How can a small helical protein hold on to a surface that is partly oily and partly charged? The site on this target, a PRC-barrel domain-containing protein from Sphingomonadaceae, mixes aromatic and aliphatic side chains with acids, bases and a glycine-rich loop. A binder has to shield nonpolar surface from water without leaving buried polar groups unpaired.

Target sequence: MTDIVSEYRHDLIASDRVEGTVVYNRQGDKLGKISHFMVDKRSGQVRYALLSFGGFLGMGHVHYPLPWSMLAYDTDKGGYVIELAREVLEQAPHYLDEDRPAFDDAYGRNVYQYYGLIYPW

Starting design, a 74-residue minibinder: QLPSLLSANIIYEELKEKDPEATQAVKNYTKSGKPSDKEKFIALMVERLGMSEEEADKIAEAFLFHVRELRANQ

Modelled complex:
């Protein structure tokens, strides 16, 4: 069994199975895909999963760094679900390919604070 | 009052699954900027997806705006 259901039951998932996985809202709209996740070098904890979309007709990609805890895997959809109102996500911190932030602690605190989460690093 | 980039993306992903012609029409409009290409897109959205002309017009303009904005920032 190579699907995510098997890995979910073991409480582990390979990073290459996360990358490219579709993210939905609760209404079933496709929001984008996980392009990759960013891991804290010291602790090994995932600091962000990057929700990414765009890339049509010369449009570059847009990236929304999400705390990992905001994603819940849905075996029926074969992808992650985020339980946010559209306007919450629309106003969320994001960046374009050419505007990649430094991902310093000030940026991370801003992202986590926006989602009402404690920034533990 | 144009749809956000996120909302435009949601619509685009839906179009890719539902209507290759509407997808191609908006692709043409974002390249050309021509009113005739926008009108083709609007007609397909109204006829096949039950959208109002006003809503389809805003969606077409959102796609064009966001594509141009991203290109200008390269």
């Amino acid at each position: 069994m190579t699907d995510i259901v098997s890995e979910y039951r073991h409480d582990l998932i390979a990073s290459d199975r996360v990358e490219g996985t579709v993210v939905y809202n609760r209404q079933g709209d496709k929001l984008g895909k996980i392009s990759h996740f960013m891991v804290d070098k010291r602790s090994g904890q995932v600091r962000y999963a990057l929700l990414s979309f765009g890339g049509f007709l010369g449009m570059g990609h847009v990236h929304y760094p999400l705390p990992w805890s905001m994603l819940a895997y849905d075996t029926d959809k074969g992808g992650y679900v985020i339980e946010l109102a559209r306007e919450v996500l629309e106003q969320a911190p994001h960046y374009l390919d050419e505007d990649r932030p430094a991902f310093d602690d000030a940026y991370g605190r801003n992202v986590y604070q926006y989602y009402g989460l404690i920034y533990p690093w | 009052q144009l749809p956000s980039l996120l909302s435009a993306n949601i619509i685009y992903e839906e179009l890719k699954e539902k209507d290759p012609e509407a997808t191609q029409a908006v692709k043409n409009y974002t390249k050309s900027g021509k009113p005739s290409d926008k009108e083709k897109f609007i007609a397909l959205m109204v006829e096949r997806l039950g959208m109002s002309e006003e809503e389809a017009d805003k969606i077409a303009e959102a796609f064009l705006f966001h594509v141009r904005e991203l290109r200008a920032n390269q």

All structures and outcomes here are computed rather than measured, so every verdict on binding is a prediction drawn from a modelled interface. Each mutant is made from, and compared with, the best design so far, called the template. Mutations are always in the binder.

## N9T

Problem: Can threonine stand in for asparagine at position 9, in helix 1?

Solution: N9T comes out behind in the prediction. N9 hydrogen-bonds to the backbone of target L31 and rests against target F53. The shorter, branched threonine may be unable to reach these partners, but the mutant cannot be placed reliably on the target, so its contacts are unknown. The starting design remains the template.

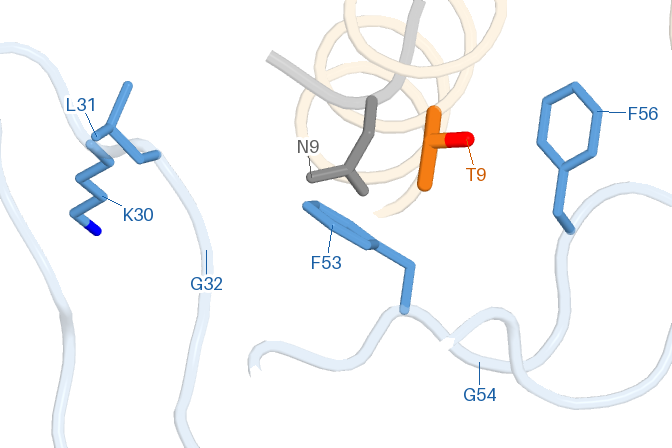
N9T, with the old side chain in gray, the new one in orange, and target residues including L31, F53 and F56 in blue. Here and below, any dashes link polar atoms that lie close in one sampled model; only those that persist from model to model count as bonds in the text.

## E13L

Problem: What happens when E13L replaces an acid in helix 1 with a hydrophobic side chain?

Solution: The mutation is computed to be unfavorable and is dropped. E13 only grazes target K30, and the mutant yields no trustworthy binding arrangement. A weak attraction between opposite charges may have been lost, though so faint a contact cannot settle the cause.

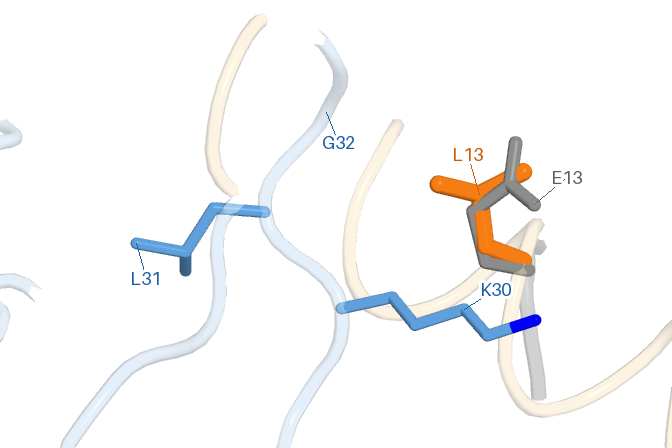
E13L laid onto the earlier design's pose, beside target K30, L31 and G32.

## R71H

Problem: How does histidine compare with arginine at position 71, in helix 4?

Solution: R71H comes out about level in the prediction. R71 hydrogen-bonds to the backbone of target L57, whereas H71 lies against neighboring target G58 and bonds to its backbone. One polar link to the loop apparently substitutes for another. The template keeps R71.

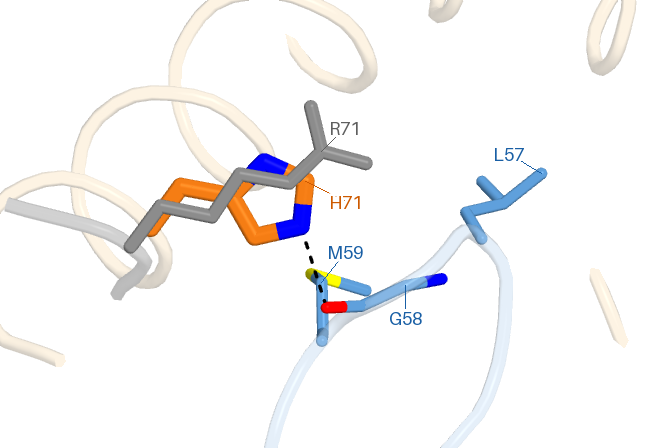
R71H with target L57, G58 and M59.

## N73E

Problem: What does N73E do by placing a negative charge at the end of helix 4?

Solution: The modelled interface neither improves nor deteriorates appreciably. N73 merely brushes target L96 and E98, and E73 has no lasting contact with the target. The position seems too peripheral to matter much, and N73 stays.

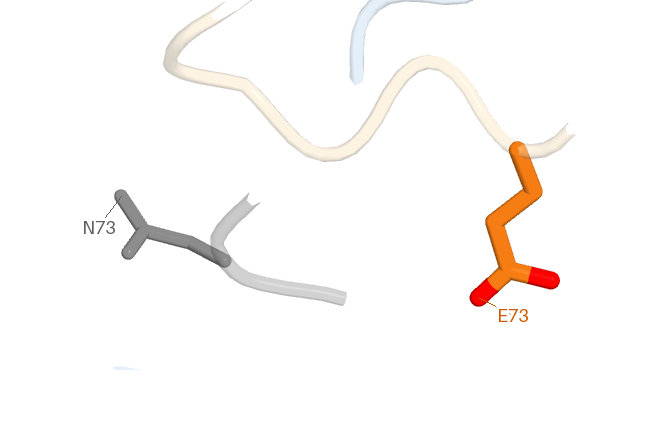
N73E, with the old binder laid onto the new pose and no target residue close enough to draw.

## K27E

Problem: Does reversing a charge in helix 2 with K27E matter?

Solution: K27E is computed to be roughly neutral. Both side chains lean on target L57, probably through their methylene groups, which would make the terminal charge unimportant. Binder N73 gains a contact with target L96 without evident benefit, and the template is unchanged.

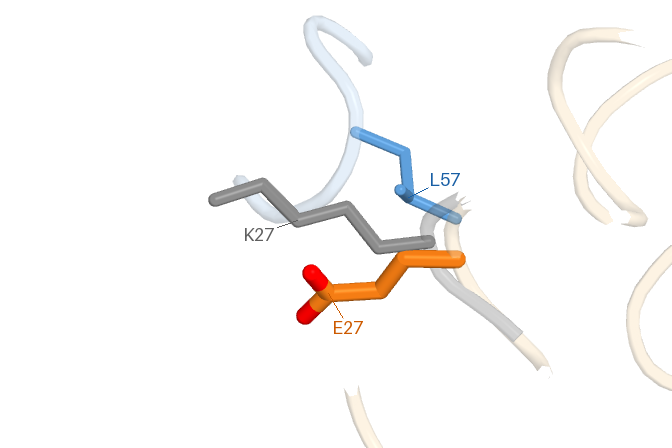
K27E beside target L57.

## S7D

Problem: What follows when S7D exchanges a hydroxyl for a carboxylate in helix 1?

Solution: S7D is predicted to boost binding greatly. S7 hydrogen-bonds to target E90, while D7 forms a salt bridge with target R86. That pairing plausibly outweighs the repulsion from E90, which remains nearby.

Neighboring changes may also contribute. Binder L5 now meets target F56 and H94, and binder L6 trades target E90 for Y64. The hydrogen bonds from binder S4 to target E90 and from binder N9 to the backbone of target L31 disappear. This mutant becomes the template.

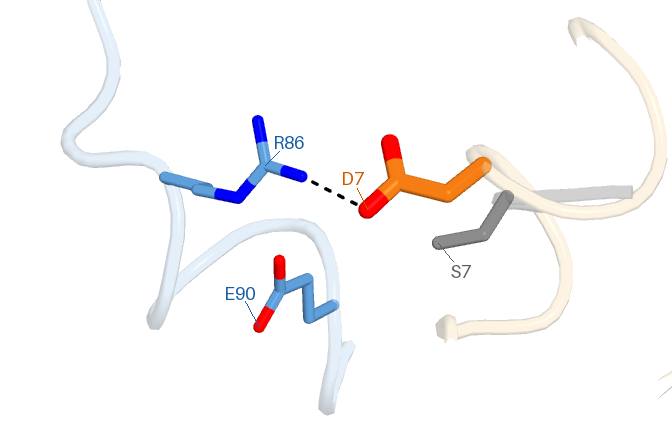
S7D with target R86 and E90.

## Y12L

Problem: Can leucine do the work of the tyrosine at position 12, in helix 1?

Solution: With Y12L, the modelled interface deteriorates sharply. Leucine still touches target F56 and L57, as tyrosine does, but binder T30 loses its contact with target L57. The broad aromatic ring may cover this loop more fully and hold it within reach of helix 2. Y12 is retained.

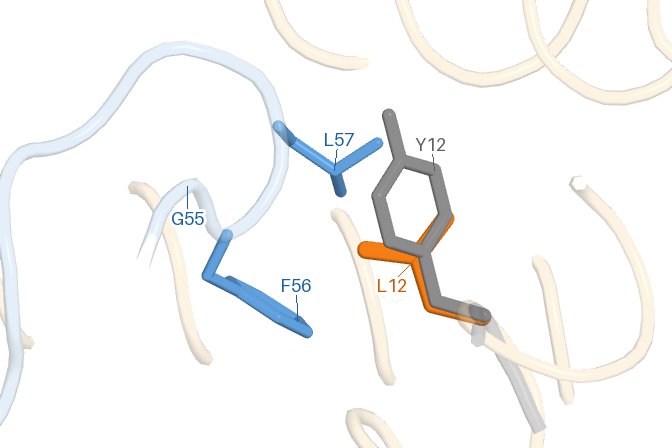
Y12L with target G55, F56 and L57.

## N9L

Problem: How does the site respond when N9L swaps an amide for a nonpolar group of similar size?

Solution: N9L comes out ahead in the prediction. In this template, N9 lies against target F53 and F56 without its earlier hydrogen bond. L9 keeps both aromatic partners and also reaches target V62 and Y64, so it probably fills a hydrophobic pocket that an unpaired amide suits less well.

Nearby, binder I10 and E13 settle against target F53, binder L6 moves from target Y64 back to E90, and binder L5 leaves target F53 and F56. The template is now S7D+N9L.

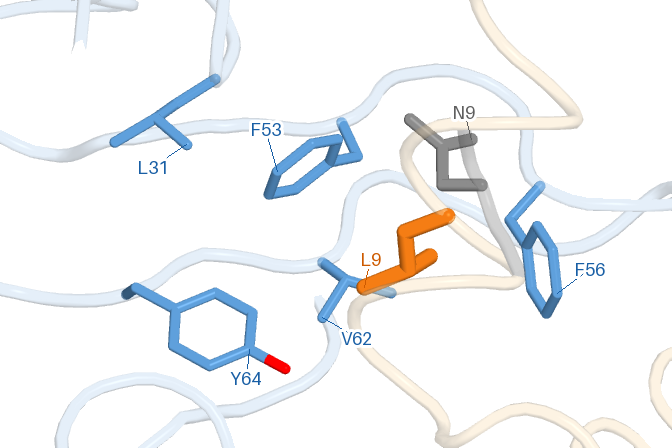
N9L among target L31, F53, F56, V62 and Y64.

## L5I

Problem: Does moving a side-chain branch, as L5I does in helix 1, make a difference?

Solution: L5I is predicted to diminish binding. L5 sits against target H94, whereas I5 only skims target F56, Y64, E90 and H94. Branching closer to the backbone probably leaves too little bulk where the side chain meets the target. The template keeps L5.

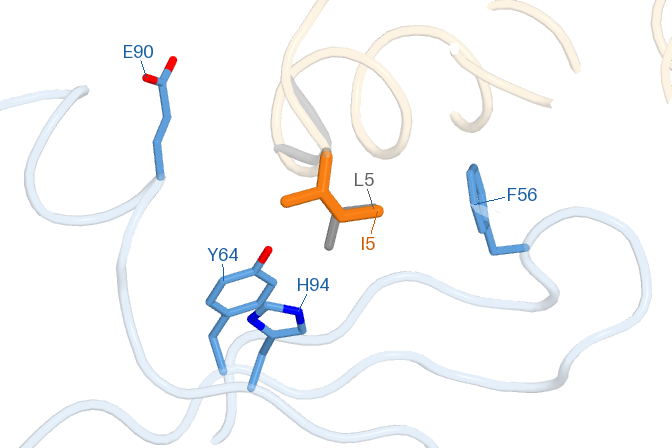
L5I with target F56, Y64, E90 and H94.

## T30V

Problem: What comes of replacing a hydroxyl with a methyl group through T30V, in helix 2?

Solution: Predicted binding stays about the same. Threonine and valine have similar shapes and both rest on target L57, suggesting that this contact does not need the hydroxyl. The mutation is not carried forward.

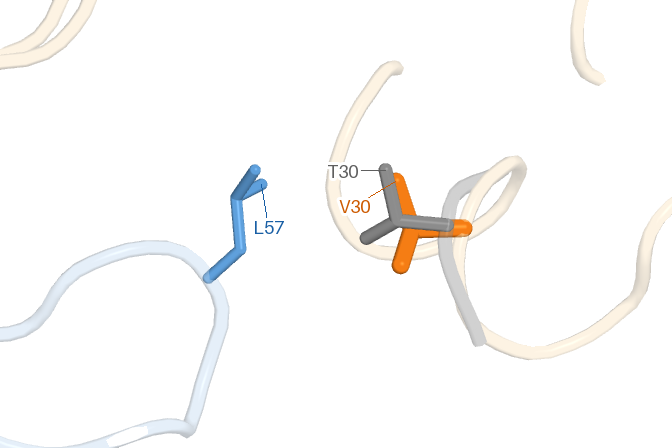
T30V beside target L57.

## L9A

Problem: How does the design fare when L9A trims position 9 to a methyl group?

Solution: L9A is computed to be strongly unfavorable. L9 spans target F53, F56, V62 and Y64, while the alanine mutant has no dependable placement from which to read contacts. Alanine is presumably too small to fill the space among those residues. L9 stays.

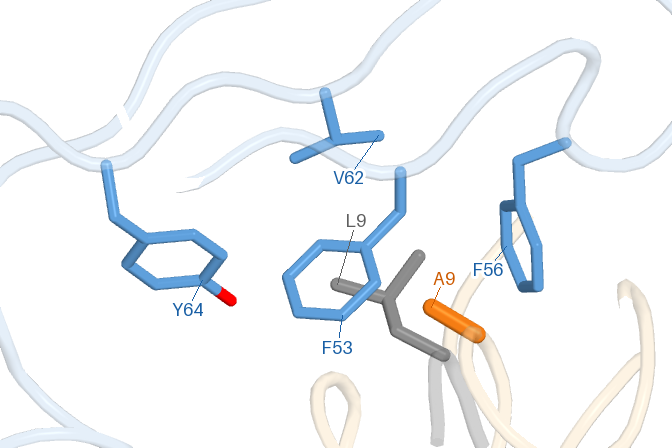
L9A with target F53, F56, V62 and Y64.

## L9W

Problem: What if L9W puts a large aromatic side chain there instead?

Solution: This mutant comes out far behind in the prediction. W9 keeps target F53 and F56 but gives up V62 and Y64, lying instead along target K30, G32 and G54 and hydrogen-bonding to the G54 backbone.

The binder shifts: its L5 leaves target H94 for F53, F56 and M59, and its L6 loses target L89 and E90. The indole appears too large for the pocket, and the new contacts evidently do not compensate. The template keeps L9.

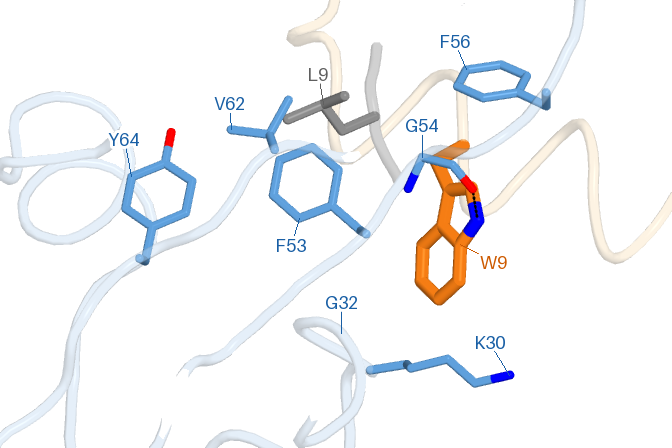
L9W with target residues including F53, G54, F56, V62 and Y64.

## L5F

Problem: How does phenylalanine compare with leucine at position 5?

Solution: L5F is computed to be about neutral. F5 preserves the contact with target H94 and adds target F56 and V62, with no clear return. Taken with L5I, this suggests that firm contact with H94 matters more than extra neighbors. L5 remains in the template.

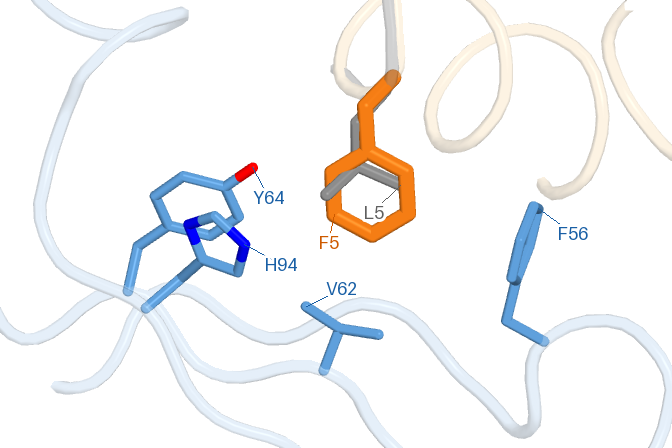
L5F with target F56, V62, Y64 and H94.

## L70I

Problem: What does the isomer swap L70I do in helix 4?

Solution: The modelled interface holds steady. Either side chain nestles against target F56, M59 and L96, so this hydrophobic patch seems less sensitive to branching than the surroundings of binder position 5. L70 is kept.

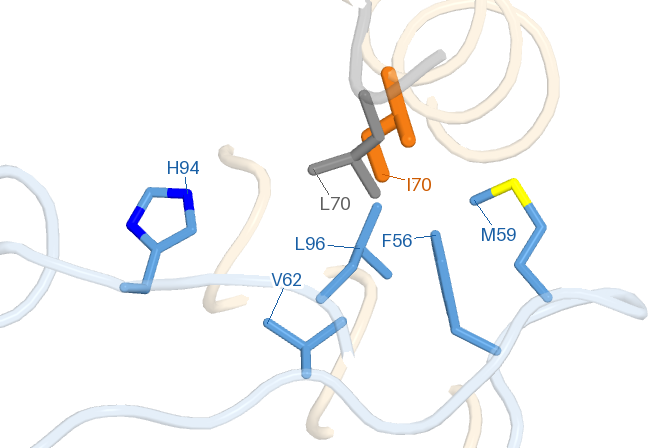
L70I with target residues including F56, M59 and L96.

## R71F

Problem: What is the effect of R71F, which trades a charge in helix 4 for a nonpolar ring?

Solution: The modelled interface deteriorates. In the current template R71 lies against target M59, and F71 does too. However, binder V67 loses target M59, and binder Q74 loses its hydrogen bond to target E98. Phenylalanine, bulkier and less polar than the histidine tolerated earlier, may unsettle this end of the binder. R71 stays.

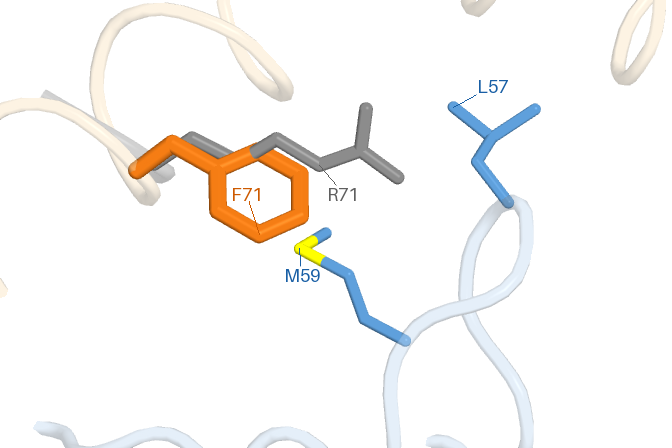
R71F beside target L57 and M59.

## I10Q

Problem: What happens when I10Q introduces a polar amide next to binder L9 in helix 1?

Solution: I10Q is computed to be favorable. Like isoleucine, glutamine lies against target F53, but it also hydrogen-bonds to target R86 and the backbone of target L31. Binder L6 gains a contact with target R86 as well. Glutamine seems suited to this boundary, offering a carbon stem to the ring and a polar tip to the groups beyond. The template becomes S7D+N9L+I10Q.

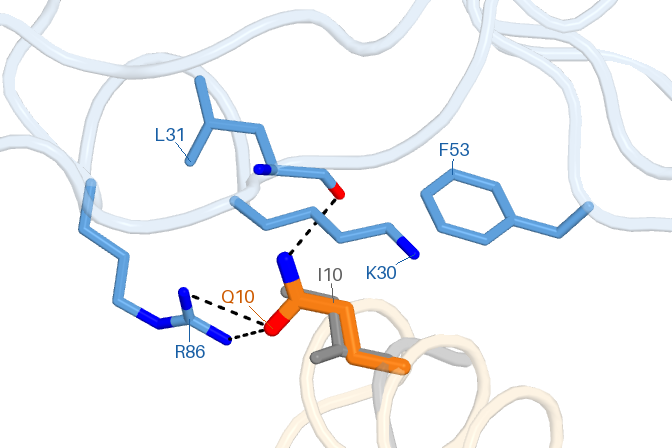
I10Q with target K30, L31, F53 and R86.

## T30V revisited

Problem: Does T30V behave differently now that the binder carries Q10?

Solution: It again comes out about even in the prediction. V30 meets target L57 just as T30 does, while binder K27 loses its contact with that leucine at no apparent cost. The template keeps T30.

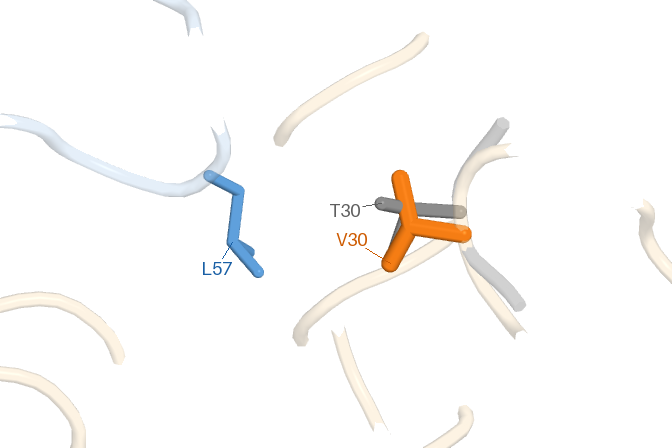
T30V shown with target L57.

## A22I

Problem: What does the added hydrophobic bulk of A22I do in helix 2?

Solution: A22I is predicted to leave binding essentially unchanged. Neither alanine nor isoleucine engages the target consistently, which probably explains the indifference. Binder V26 picks up a contact with target L57, but the mutation is not adopted.

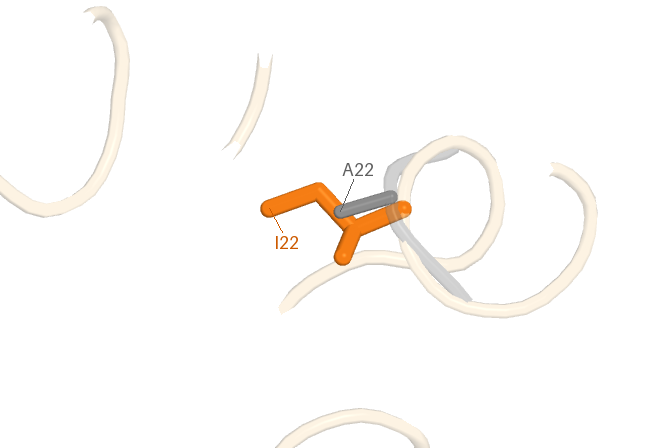
A22I, with no target residue near enough to be drawn.

## L9G

Problem: What results when L9G removes the side chain at position 9 altogether?

Solution: L9G is predicted to diminish binding severely. Where leucine engages target F53, F56, V62 and Y64, glycine hardly reaches F53 and F56. Binder L5 moves onto those rings, and binder L6 gains target Y64 but loses R86 and E90. The hydrogen bond from binder S4 to target E90, present again in the template, is also lost. An underfilled pocket is the likely cause, perhaps compounded by glycine's tendency to destabilize helices. L9 is retained.

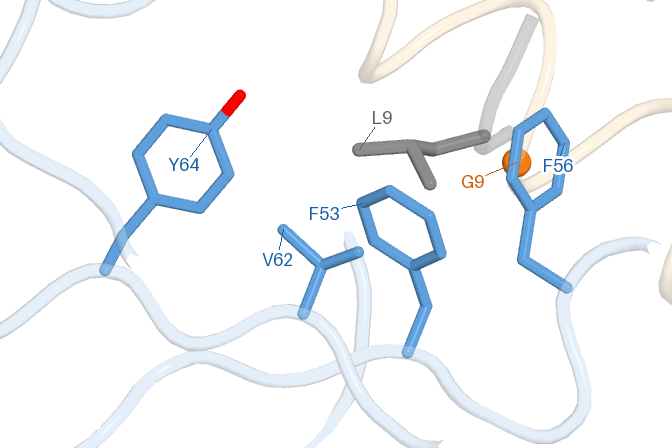
L9G with target F53, F56, V62 and Y64.

## The resulting design

The best design overall is S7D+N9L+I10Q. It comes out far ahead of the starting design in the prediction, and its interface is modelled with confidence.

Final sequence: QLPSLLDALQIYEELKEKDPEATQAVKNYTKSGKPSDKEKFIALMVERLGMSEEEADKIAEAFLFHVRELRANQ

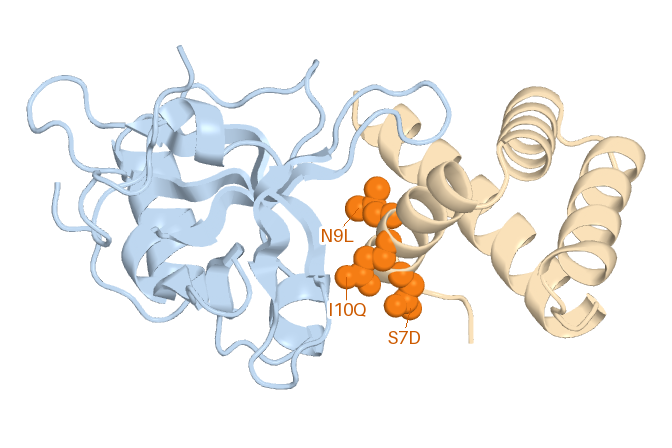
The whole final complex, with the target in pale blue, the binder in pale orange and the side chains of S7D+N9L+I10Q as orange spheres.

## What this target wants from a binder

The predictions favor an interface built around helix 1, with a hydrophobic center and a polar edge. Binder position 9 does best with leucine, a medium-sized nonpolar side chain that fits among target F53, F56, V62 and Y64. At position 12, the tyrosine ring is strongly preferred to leucine over target F56 and L57. At the edge, aspartate at position 7 pairs with target R86, while glutamine at position 10 links R86 to the backbone of target L31 and still covers target F53.

Supporting positions allow more choice. Binder position 5 accepts leucine or phenylalanine against target H94, position 70 accepts leucine or isoleucine against target F56, M59 and L96, and position 71 tolerated histidine in place of arginine in the starting design. Positions 27 and 30 meet target L57 with either residue tried, and the mutations at positions 22 and 73, which lack firm contacts, change little.

The predictions argue against very small side chains, threonine or tryptophan at binder position 9, leucine at 12 or 13, isoleucine at 5 and phenylalanine at 71. Added hydrophobicity alone is not enough: they favor nonpolar side chains shaped to the target's aromatic patch, bordered by polar groups that can reach a partner.